Student: The target is a type II toxin-antitoxin system death-on-curing family toxin from Coriobacteriia, with this sequence: MIRPIEPLDKETILEIHRRKIAHFGGLDGVRDEGLLEAALAQPWQGFGGTELYPSIEEKAARLGYEVISQHPFADGNKRTGAAVIGVLLRAHGYRFKPRTEEFYDMVYGIADGSKSYDDLVSFVRANALR
The starting binder is an 85-residue minibinder: DIEFDDDFLLDAQFLFLEVLEDGDFENFEEAYDAFVEEMAENLEKTAEAEGLTGYDKEEFKRELYDNRDEYEDEFRQVWDKFKLN

Backbone model:
């Protein structure tokens, strides 16, 4: 069994969030620490030694989905969730440059419940190129 | 200072959406004006907090209006989708 991908550390997502708030406004800070820690842990969950999200595309989608849908931050959850998908993918050698309109629609749909995790992972696979 | 690449545009679209959600605007022009002011003020606060001296709020706002045609479709799509909901 291989564990090739390390979790995104909390300090990294906090810095991403801080920069989004600094540049685009909103309330700084974490609204729910438990939800943030759960979002960071979720992509690396497994059962019986098998990962639930074995690929980087699945991990990136799960992390982004949890941040966007569970709102761990006071503000900037859409912006931060979108950013962490790209950060994680690029850290693993992928190019992730979806069309802006399509990415906007996906993130908005996750936030309002009209798009699922499965929709997001399909979107990531279609737009993550090696 | 501020690059208008795809990552910036996406973040700006979500800020515009947040302005729409927090406000009550009769038309796109009112919403865009409020959005420009909000972003310019946020960047001013950030520049002051970080000790950056190159930021000129009025120049930034002018840039957003002068280049509006380049971005307008993206912000109008946000407006149109918001009003449909």
């Amino acid at each position: 069994m291989i564990r090739p991908i390390e979790p995104l550390d909390k300090e990294t997502i906090l810095e991403i969030h801080r920069r989004k708030i600094a540049h685009f406004g909103g309330l700084d800070g974490v609204r729910d620490e438990g939800l943030l820690e759960a979002a960071l842990a979720q992509p690396w969950q497994g059962f019986g030694g098998t990962e639930l999200y074995p690929s980087i595309e699945e991990k990136a989608a799960r992390l982004g989905y949890e941040v966007i849908s569970q709102h761990p931050f006071a503000d900037g959850n859409k912006r931060t969730g979108a950013a962490v998908i790209g950060v994680l993918l690029r850290a693993h050698g992928y190019r992730f440059k979806p069309r802006t309109e399509e990415f906007y629609d996906m993130v908005y749909g996750i936030a309002d419940g009209s798009k699922s995790y499965d929709d997001l992972v399909s979107f990531v696979r279609a737009n993550a190129l090696r | 200072d501020i690059e208008f690449d795809d990552d910036f545009l996406l973040d700006a679209q979500f800020l515009f959406l947040e302005v729409l959600e927090d406000g009550d605007f009769e038309n796109f022009e009112e919403a865009y004006d409020a959005f420009v002011e909000e972003m310019a003020e946020n960047l001013e606060k950030t520049a002051e907090a970080e000790g950056l001296t190159g930021y000129d709020k009025e120049e930034f706002k002018r840039e957003l209006y002068d280049n509006r045609d380049e971005y307008e479709d993206e912000f109008r799509q946000v407006w149109d989708k918001f009003k449909l909901n």
Nobody has made or tested any binder discussed here; the structures and the effects on binding are all computed. The first variant carries two substitutions on helix 1, F14Y and L17W. What do the old residues do?

Tutor: In the starting design, the binder's Phe14 packs against the target's Lys78, Arg79, Tyr104 and Val107, while Leu17 rests on the target's Tyr108. The variant is predicted to rank worse, so the starting design stays as the template. The model finds no reliable placement for it, which leaves no new contacts to read. Both newcomers are larger than the residues they replace, and crowding may be the problem, but the pair can't be separated.

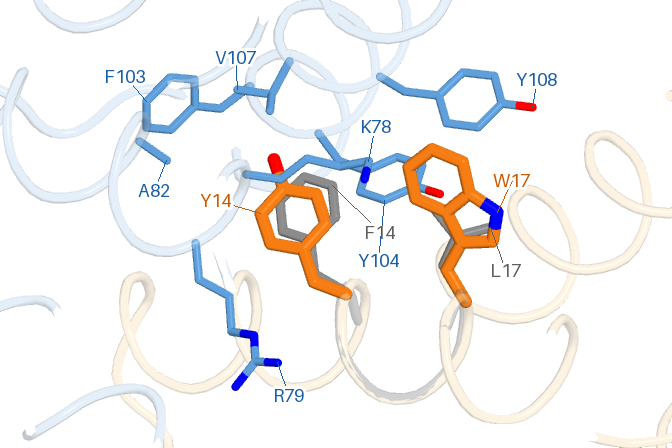
Close-up of F14Y and L17W, with old side chains gray, new ones orange and target residues blue, among them Arg79, Tyr104 and Tyr108. Dashes in these pictures mark polar contacts in a single prediction; some don't hold up in repeat predictions, and the text doesn't count them.

Student: Next, on helix 2, come M39L and E48R. Does either position touch the target?

Tutor: Met39 packs on the target's Phe24; Glu48 has no lasting contact. This variant comes out ahead in the prediction, and both substitutions are carried into the template. Leu39 still covers Phe24, and Arg48 touches the target no more than Glu48 did. Elsewhere, the binder's Thr46 gives up its packing on the target's Ala22. Nothing in these contacts accounts for the gain.

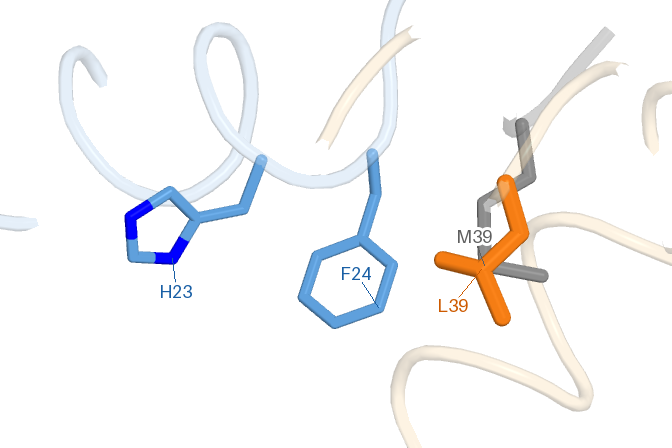
Close-up of M39L beside the target's His23 and Phe24.

Student: Now L10A on helix 1 and L84A on helix 3. What is at stake?

Tutor: Mostly Leu10, which sits against the target's Thr100, Phe103 and Tyr104. Leu84 makes no steady contact. The variant scores far below the template in the prediction and is dropped. Again the model offers no dependable pose. Alanine is much smaller than leucine, so position 10 probably covers less of that greasy surface, although L84A came along too.

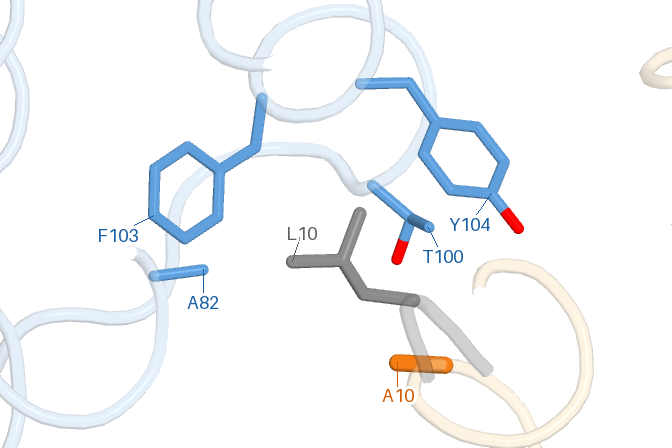
Close-up of L10A near the target's Thr100, Phe103 and Tyr104.

Student: What if position 10 goes larger instead? This variant has L10W, together with F8M on the same helix and E50N on helix 2.

Tutor: Leu10 has the contacts just described, Phe8 packs on the target's Phe24, and Glu50 only grazes the target's His23. Together the three substitutions are expected to reduce affinity, and the template is unchanged. No trustworthy pose emerges here either. Tryptophan may be too bulky where leucine fits, but F8M or E50N could equally be responsible.

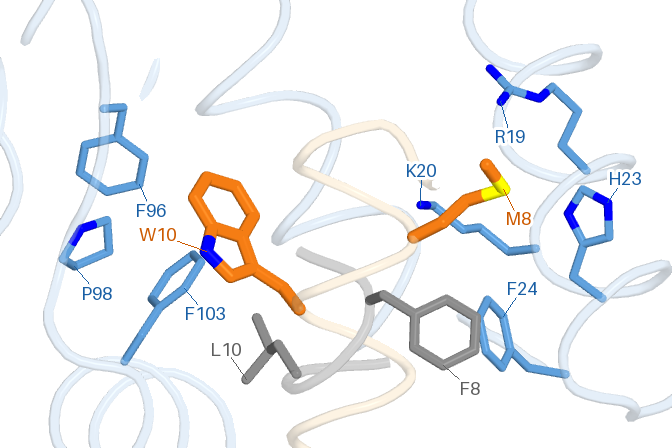
Close-up of L10W and F8M, with the target's Phe24 and Phe103 among the residues drawn.

Student: The following variant makes three small changes: A12S on helix 1, G23A in a loop and E74S on helix 3.

Tutor: Of the old residues, only Ala12 comes near the target, with a faint touch on Phe24. The variant ranks better in the prediction, so all three substitutions join the template. Ser12 keeps the same faint touch, and Ala23 and Ser74 are as far from steady contact as their predecessors. The interface therefore doesn't explain the improvement, and no single substitution can claim it.

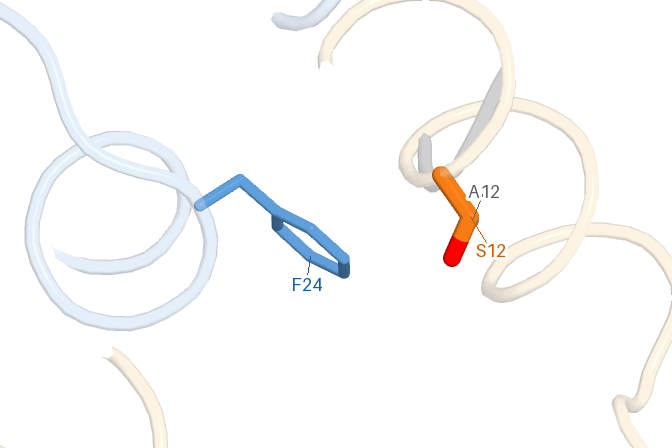
Close-up of A12S beside the target's Phe24.

Student: Then D11Y and Q13I on helix 1, with L39H on helix 2. What does Asp11 do?

Tutor: Asp11 forms a salt bridge with the target's Lys20 and also packs on Lys20, Phe24 and Arg79. Gln13 lies against Tyr104, and Leu39 covers Phe24. With all three replaced, the variant comes out far behind in the prediction; the template keeps its residues. There is no confident placement to inspect. Tyrosine lacks the negative charge that pairs with Lys20, which is a likely cost, though the other two substitutions may add their own.

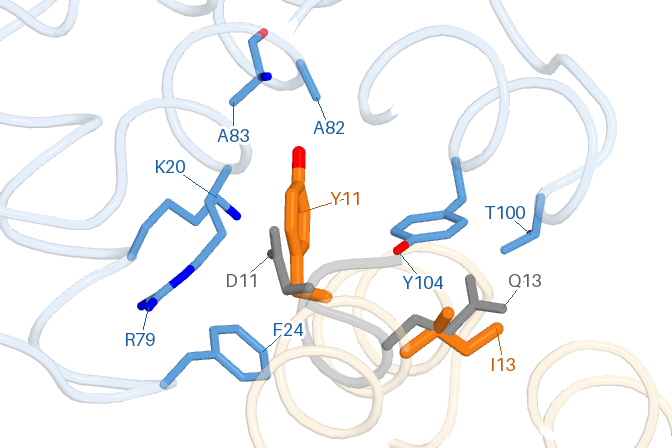
Close-up of D11Y and Q13I, with the target's Lys20, Phe24, Arg79 and Tyr104 among the residues drawn.

Student: The next substitutions are I2F near the start of the chain, plus D66E and K81R on helix 3.

Tutor: Lys81 has a salt bridge with the target's Asp105, while Ile2 and Asp66 have no steady contact. This variant is expected to enhance affinity, and the template takes on all three changes. Arg81 keeps the salt bridge and adds packing on Tyr108. Nearby, the binder's Gln77 gains hydrogen bonds to Asp105 and to the backbone of Glu101, as well as packing on Tyr104. Arginine keeps the positive charge with a larger side chain, which may help, but I2F and D66E arrived at the same time.

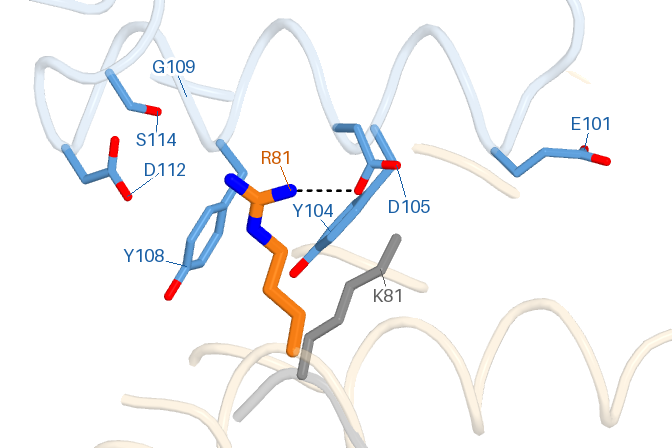
Close-up of K81R, with the target's Glu101, Asp105 and Tyr108 among the residues drawn.

Student: Could a charge help at position 13? This variant has Q13R, with E59D on helix 3.

Tutor: Gln13 packs on the target's Tyr104, and Glu59 has no steady contact. The variant scores far below the template in the prediction and goes no further. Yet Arg13 keeps Tyr104, adds packing on Thr100 and forms a salt bridge with Glu101. Meanwhile Leu9 loses Thr100, Asn42 loses its packing on Phe24, and Gln77 loses its hydrogen bond to the backbone of Glu101. Perhaps the new charge pair doesn't repay those losses.

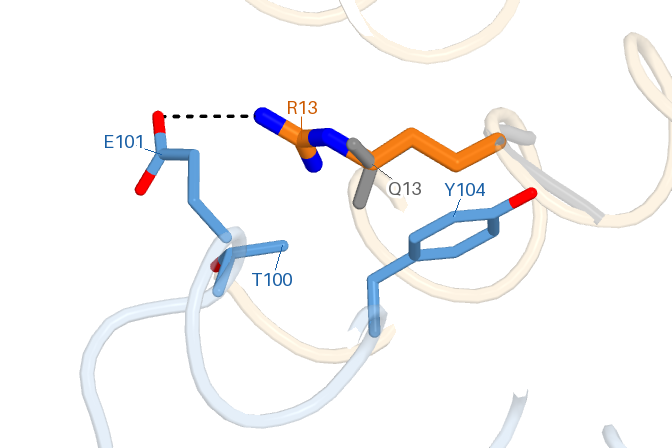
Close-up of Q13R with the target's Thr100, Glu101 and Tyr104.

Student: The next variant puts three starting residues back: L39M, E66D and R81K.

Tutor: Leu39 covers the target's Phe24, Glu66 touches nothing steadily, and Arg81 pairs with Asp105 while packing on Tyr108. The reversal ranks far worse in the prediction, so the template keeps Leu39, Glu66 and Arg81. Met39 still packs on Phe24, and Lys81 still pairs with Asp105 but no longer reaches Tyr108. Gln77 also loses its packing on Tyr104 and both hydrogen bonds. Lysine keeps the charge but is smaller than arginine, a plausible part of the loss, though three changes are mixed here.

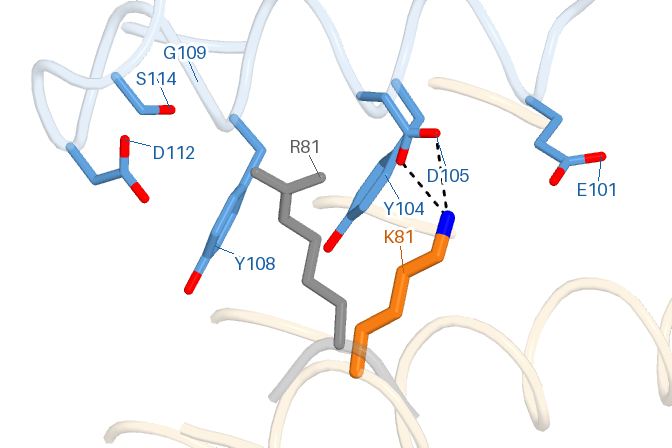
Close-up of R81K, with the target's Glu101, Tyr104, Asp105 and Tyr108 among the residues drawn.

Student: Now L15F and E21N, both on helix 1.

Tutor: Leu15 packs on the target's Phe24; Glu21 has no steady contact. This variant falls far behind in the prediction and is set aside. Phe15 still meets Phe24, and Asn21 even gains a hydrogen bond to Tyr104. Against that, Leu17 loses Lys78, and Asn42 loses both its packing on Phe24 and its hydrogen bond to that residue's backbone. The bulkier Phe15 may disturb its surroundings, but this pair can't show it alone.

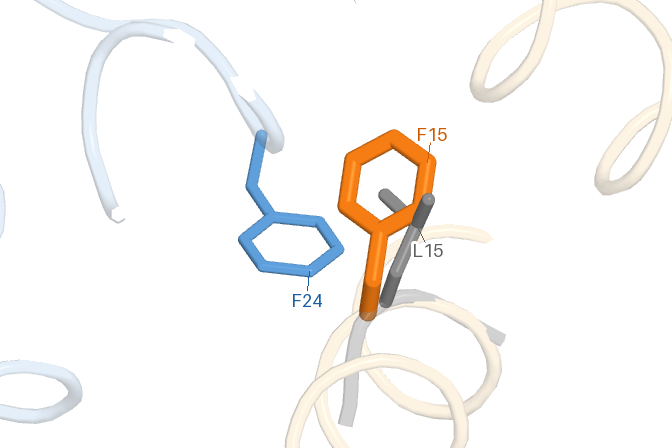
Close-up of L15F by the target's Phe24, with the old binder laid onto the new pose.

Student: What about D11S, L15E and L17Y, all on the same helix?

Tutor: Asp11 pairs with the target's Lys20 and packs on Lys20, Phe24 and Arg79. Leu15 sits on Phe24, and Leu17 on Lys78 and Tyr108. The trio is predicted to rank worse than the template, which stays as it is. Ser11 keeps a hydrogen bond to Lys20 and packing on Phe24 and Arg79; Glu15 still packs on Phe24; Tyr17 keeps only Tyr108. Phe2 gains His23 and Asp7 gains a salt bridge with Lys20, but Asn42 loses both contacts with Phe24. Serine's missing charge may matter, though Asp7 partly replaces it.

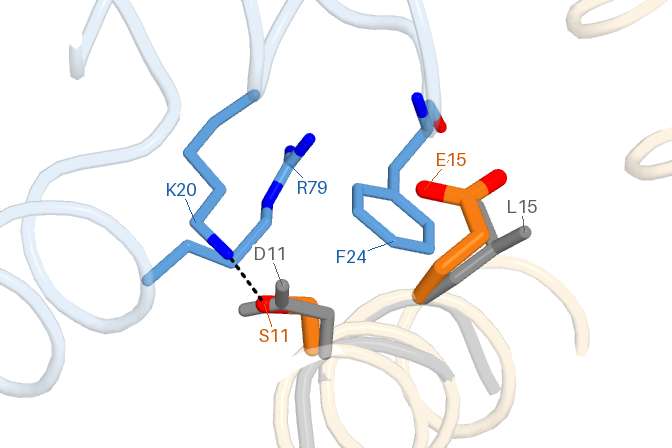
Close-up of D11S and L15E with the target's Lys20, Phe24 and Arg79.

Student: Here is L15F by itself, which should isolate that position.

Tutor: It does. Leu15 packs on the target's Phe24, as before. Alone, the substitution is expected to reduce affinity, so leucine stays in the template. Phe15 keeps the contact with Phe24, while Gln77 loses its packing on Tyr104. Phenylalanine's extra bulk is a reasonable suspect.

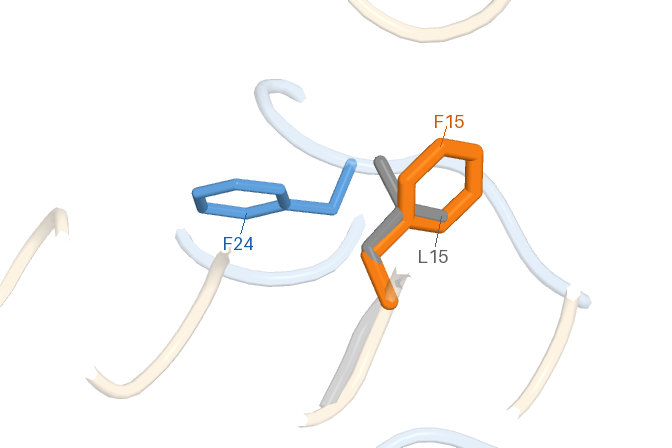
Close-up of L15F beside the target's Phe24.

Student: Next come Q13F and F14W on helix 1, with V78M on helix 3.

Tutor: Gln13 and Val78 both pack on the target's Tyr104, and Phe14 on Lys78, Arg79, Tyr104 and Val107. The variant comes out far behind in the prediction, leaving the template untouched. The model commits to no pose. All three newcomers are larger, so overcrowding around Tyr104 is possible, with no way to say which one matters most.

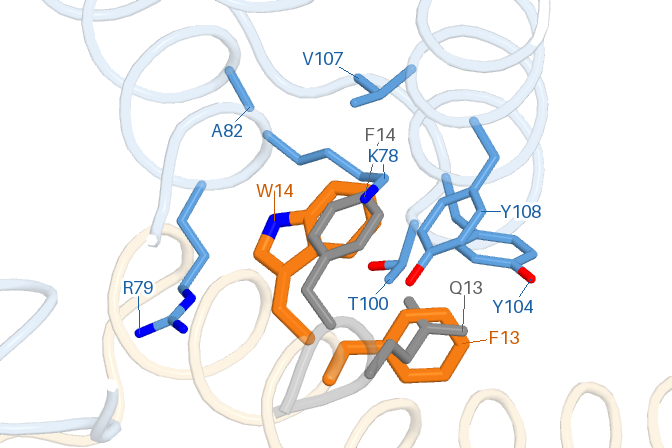
Close-up of F14W and Q13F, with the target's Lys78, Arg79 and Tyr104 among the residues drawn.

Student: A single substitution on helix 2, T46A, removes a polar group. What does Thr46 hold?

Tutor: Its side chain hydrogen-bonds to the backbone of the target's Ala22, and it packs on His23. The variant scores above the template in the prediction, so Ala46 is carried forward. Alanine gives up the hydrogen bond but still packs on His23, and Glu50 gains a hydrogen bond to His23. A smaller, nonpolar residue seems to suit this spot, perhaps by leaving room for that contact.

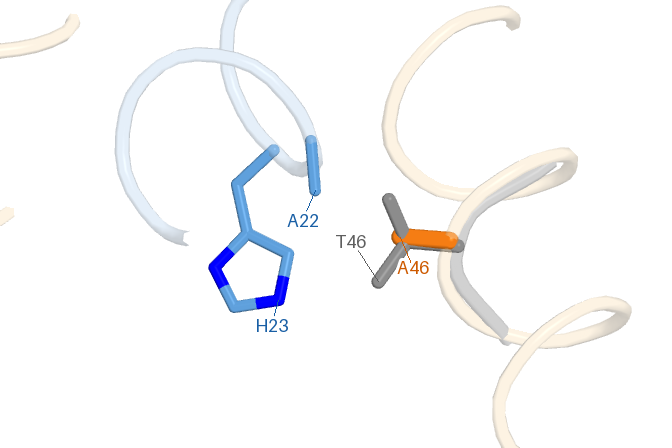
Close-up of T46A with the target's Ala22 and His23.

Student: Then L15F returns, now with Q77V on helix 3.

Tutor: In this template Leu15 only skims the target's Phe24. Gln77 hydrogen-bonds to Asp105 and to the backbone of Glu101, and packs on Glu101 and Tyr104. The pair ranks far worse in the prediction and is not kept. Phe15 packs on Phe24, but Val77 just brushes Glu101. Asp7 gains a salt bridge with Arg90, while Asp11 loses Arg79 and Asn42 loses its packing on Phe24. Valine's side chain can't hydrogen-bond, a likely cost on top of L15F.

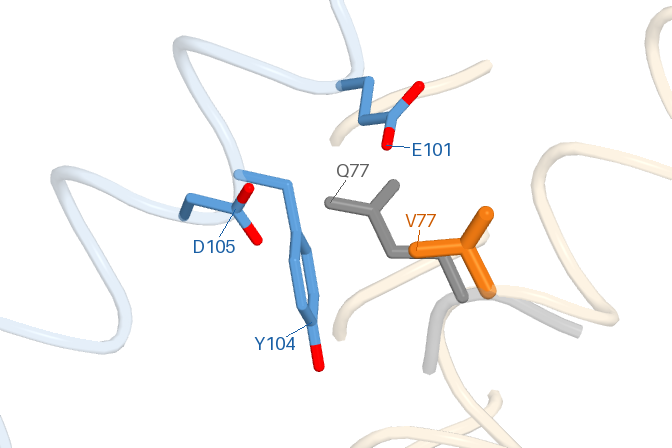
Close-up of Q77V with the target's Glu101, Tyr104 and Asp105.

Student: And Q13Y, Q77K and F82R?

Tutor: Gln13 packs on the target's Tyr104, Gln77 has the contacts just listed, and Phe82 lightly touches Tyr108. Together the substitutions put the variant far below the template in the prediction, and none is adopted. Tyr13 packs on Thr100 and Tyr104. Lys77 pairs with Glu101 and packs on it, but loses Tyr104 and both hydrogen bonds; Arg82 has no steady contact. The added charge apparently doesn't make up for what disappears.

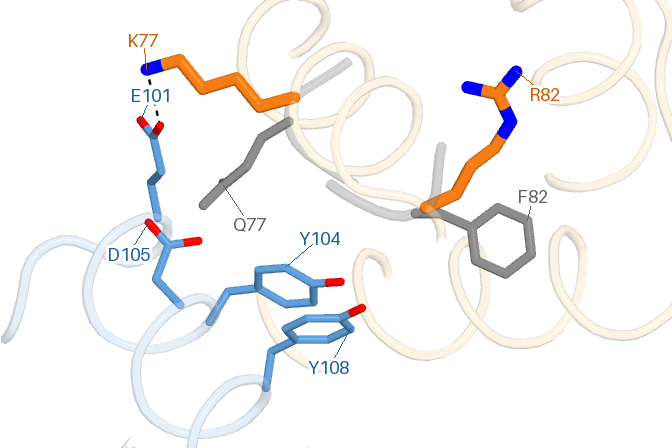
Close-up of Q77K and F82R with the target's Glu101, Tyr104, Asp105 and Tyr108.

Student: So which design finishes on top?

Tutor: The template that gained T46A, predicted to rank far better than the starting design: DFEFDDDFLLDSQFLFLEVLEDADFENFEEAYDAFVEELAENLEKAARAEGLTGYDKEEFKRELYENRDEYEDSFRQVWDRFKLN

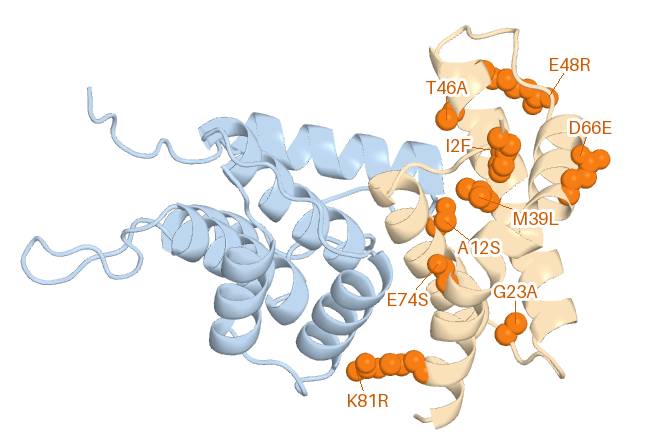
The whole final complex, target pale blue and binder pale orange, with side chains that differ from the start shown as orange spheres.

Student: What, then, does this target want from a binder?

Tutor: The predictions favor a nonpolar helix 1 face: Phe8 on the target's Phe24, Leu10 on Thr100, Phe103 and Tyr104, and Phe14 and Leu17 reaching Tyr104 and Tyr108. Changes at these positions all lose, though always in company. Leucine is the safest choice at 15, where phenylalanine loses even alone.

Around that core, charge and polarity should match the target. Position 11 favors an acid facing Lys20, and position 81 a positive charge facing Asp105, with arginine favored over lysine. Gln77 suits Glu101 and Asp105 through its hydrogen bonds; valine and lysine there both appear in losing variants. Gln13 is best left alone, since isoleucine, arginine, phenylalanine and tyrosine all fare badly in combination.

On helix 2, leucine at 39 looks suited to Phe24, and small, nonpolar alanine at 46 is the clearest gain, because it was tried alone. Avoid extra bulk on helix 1, and don't trust a new salt bridge that costs established contacts. Some gains, such as those with M39L and A12S, have no explanation in the contacts, so they are weaker lessons.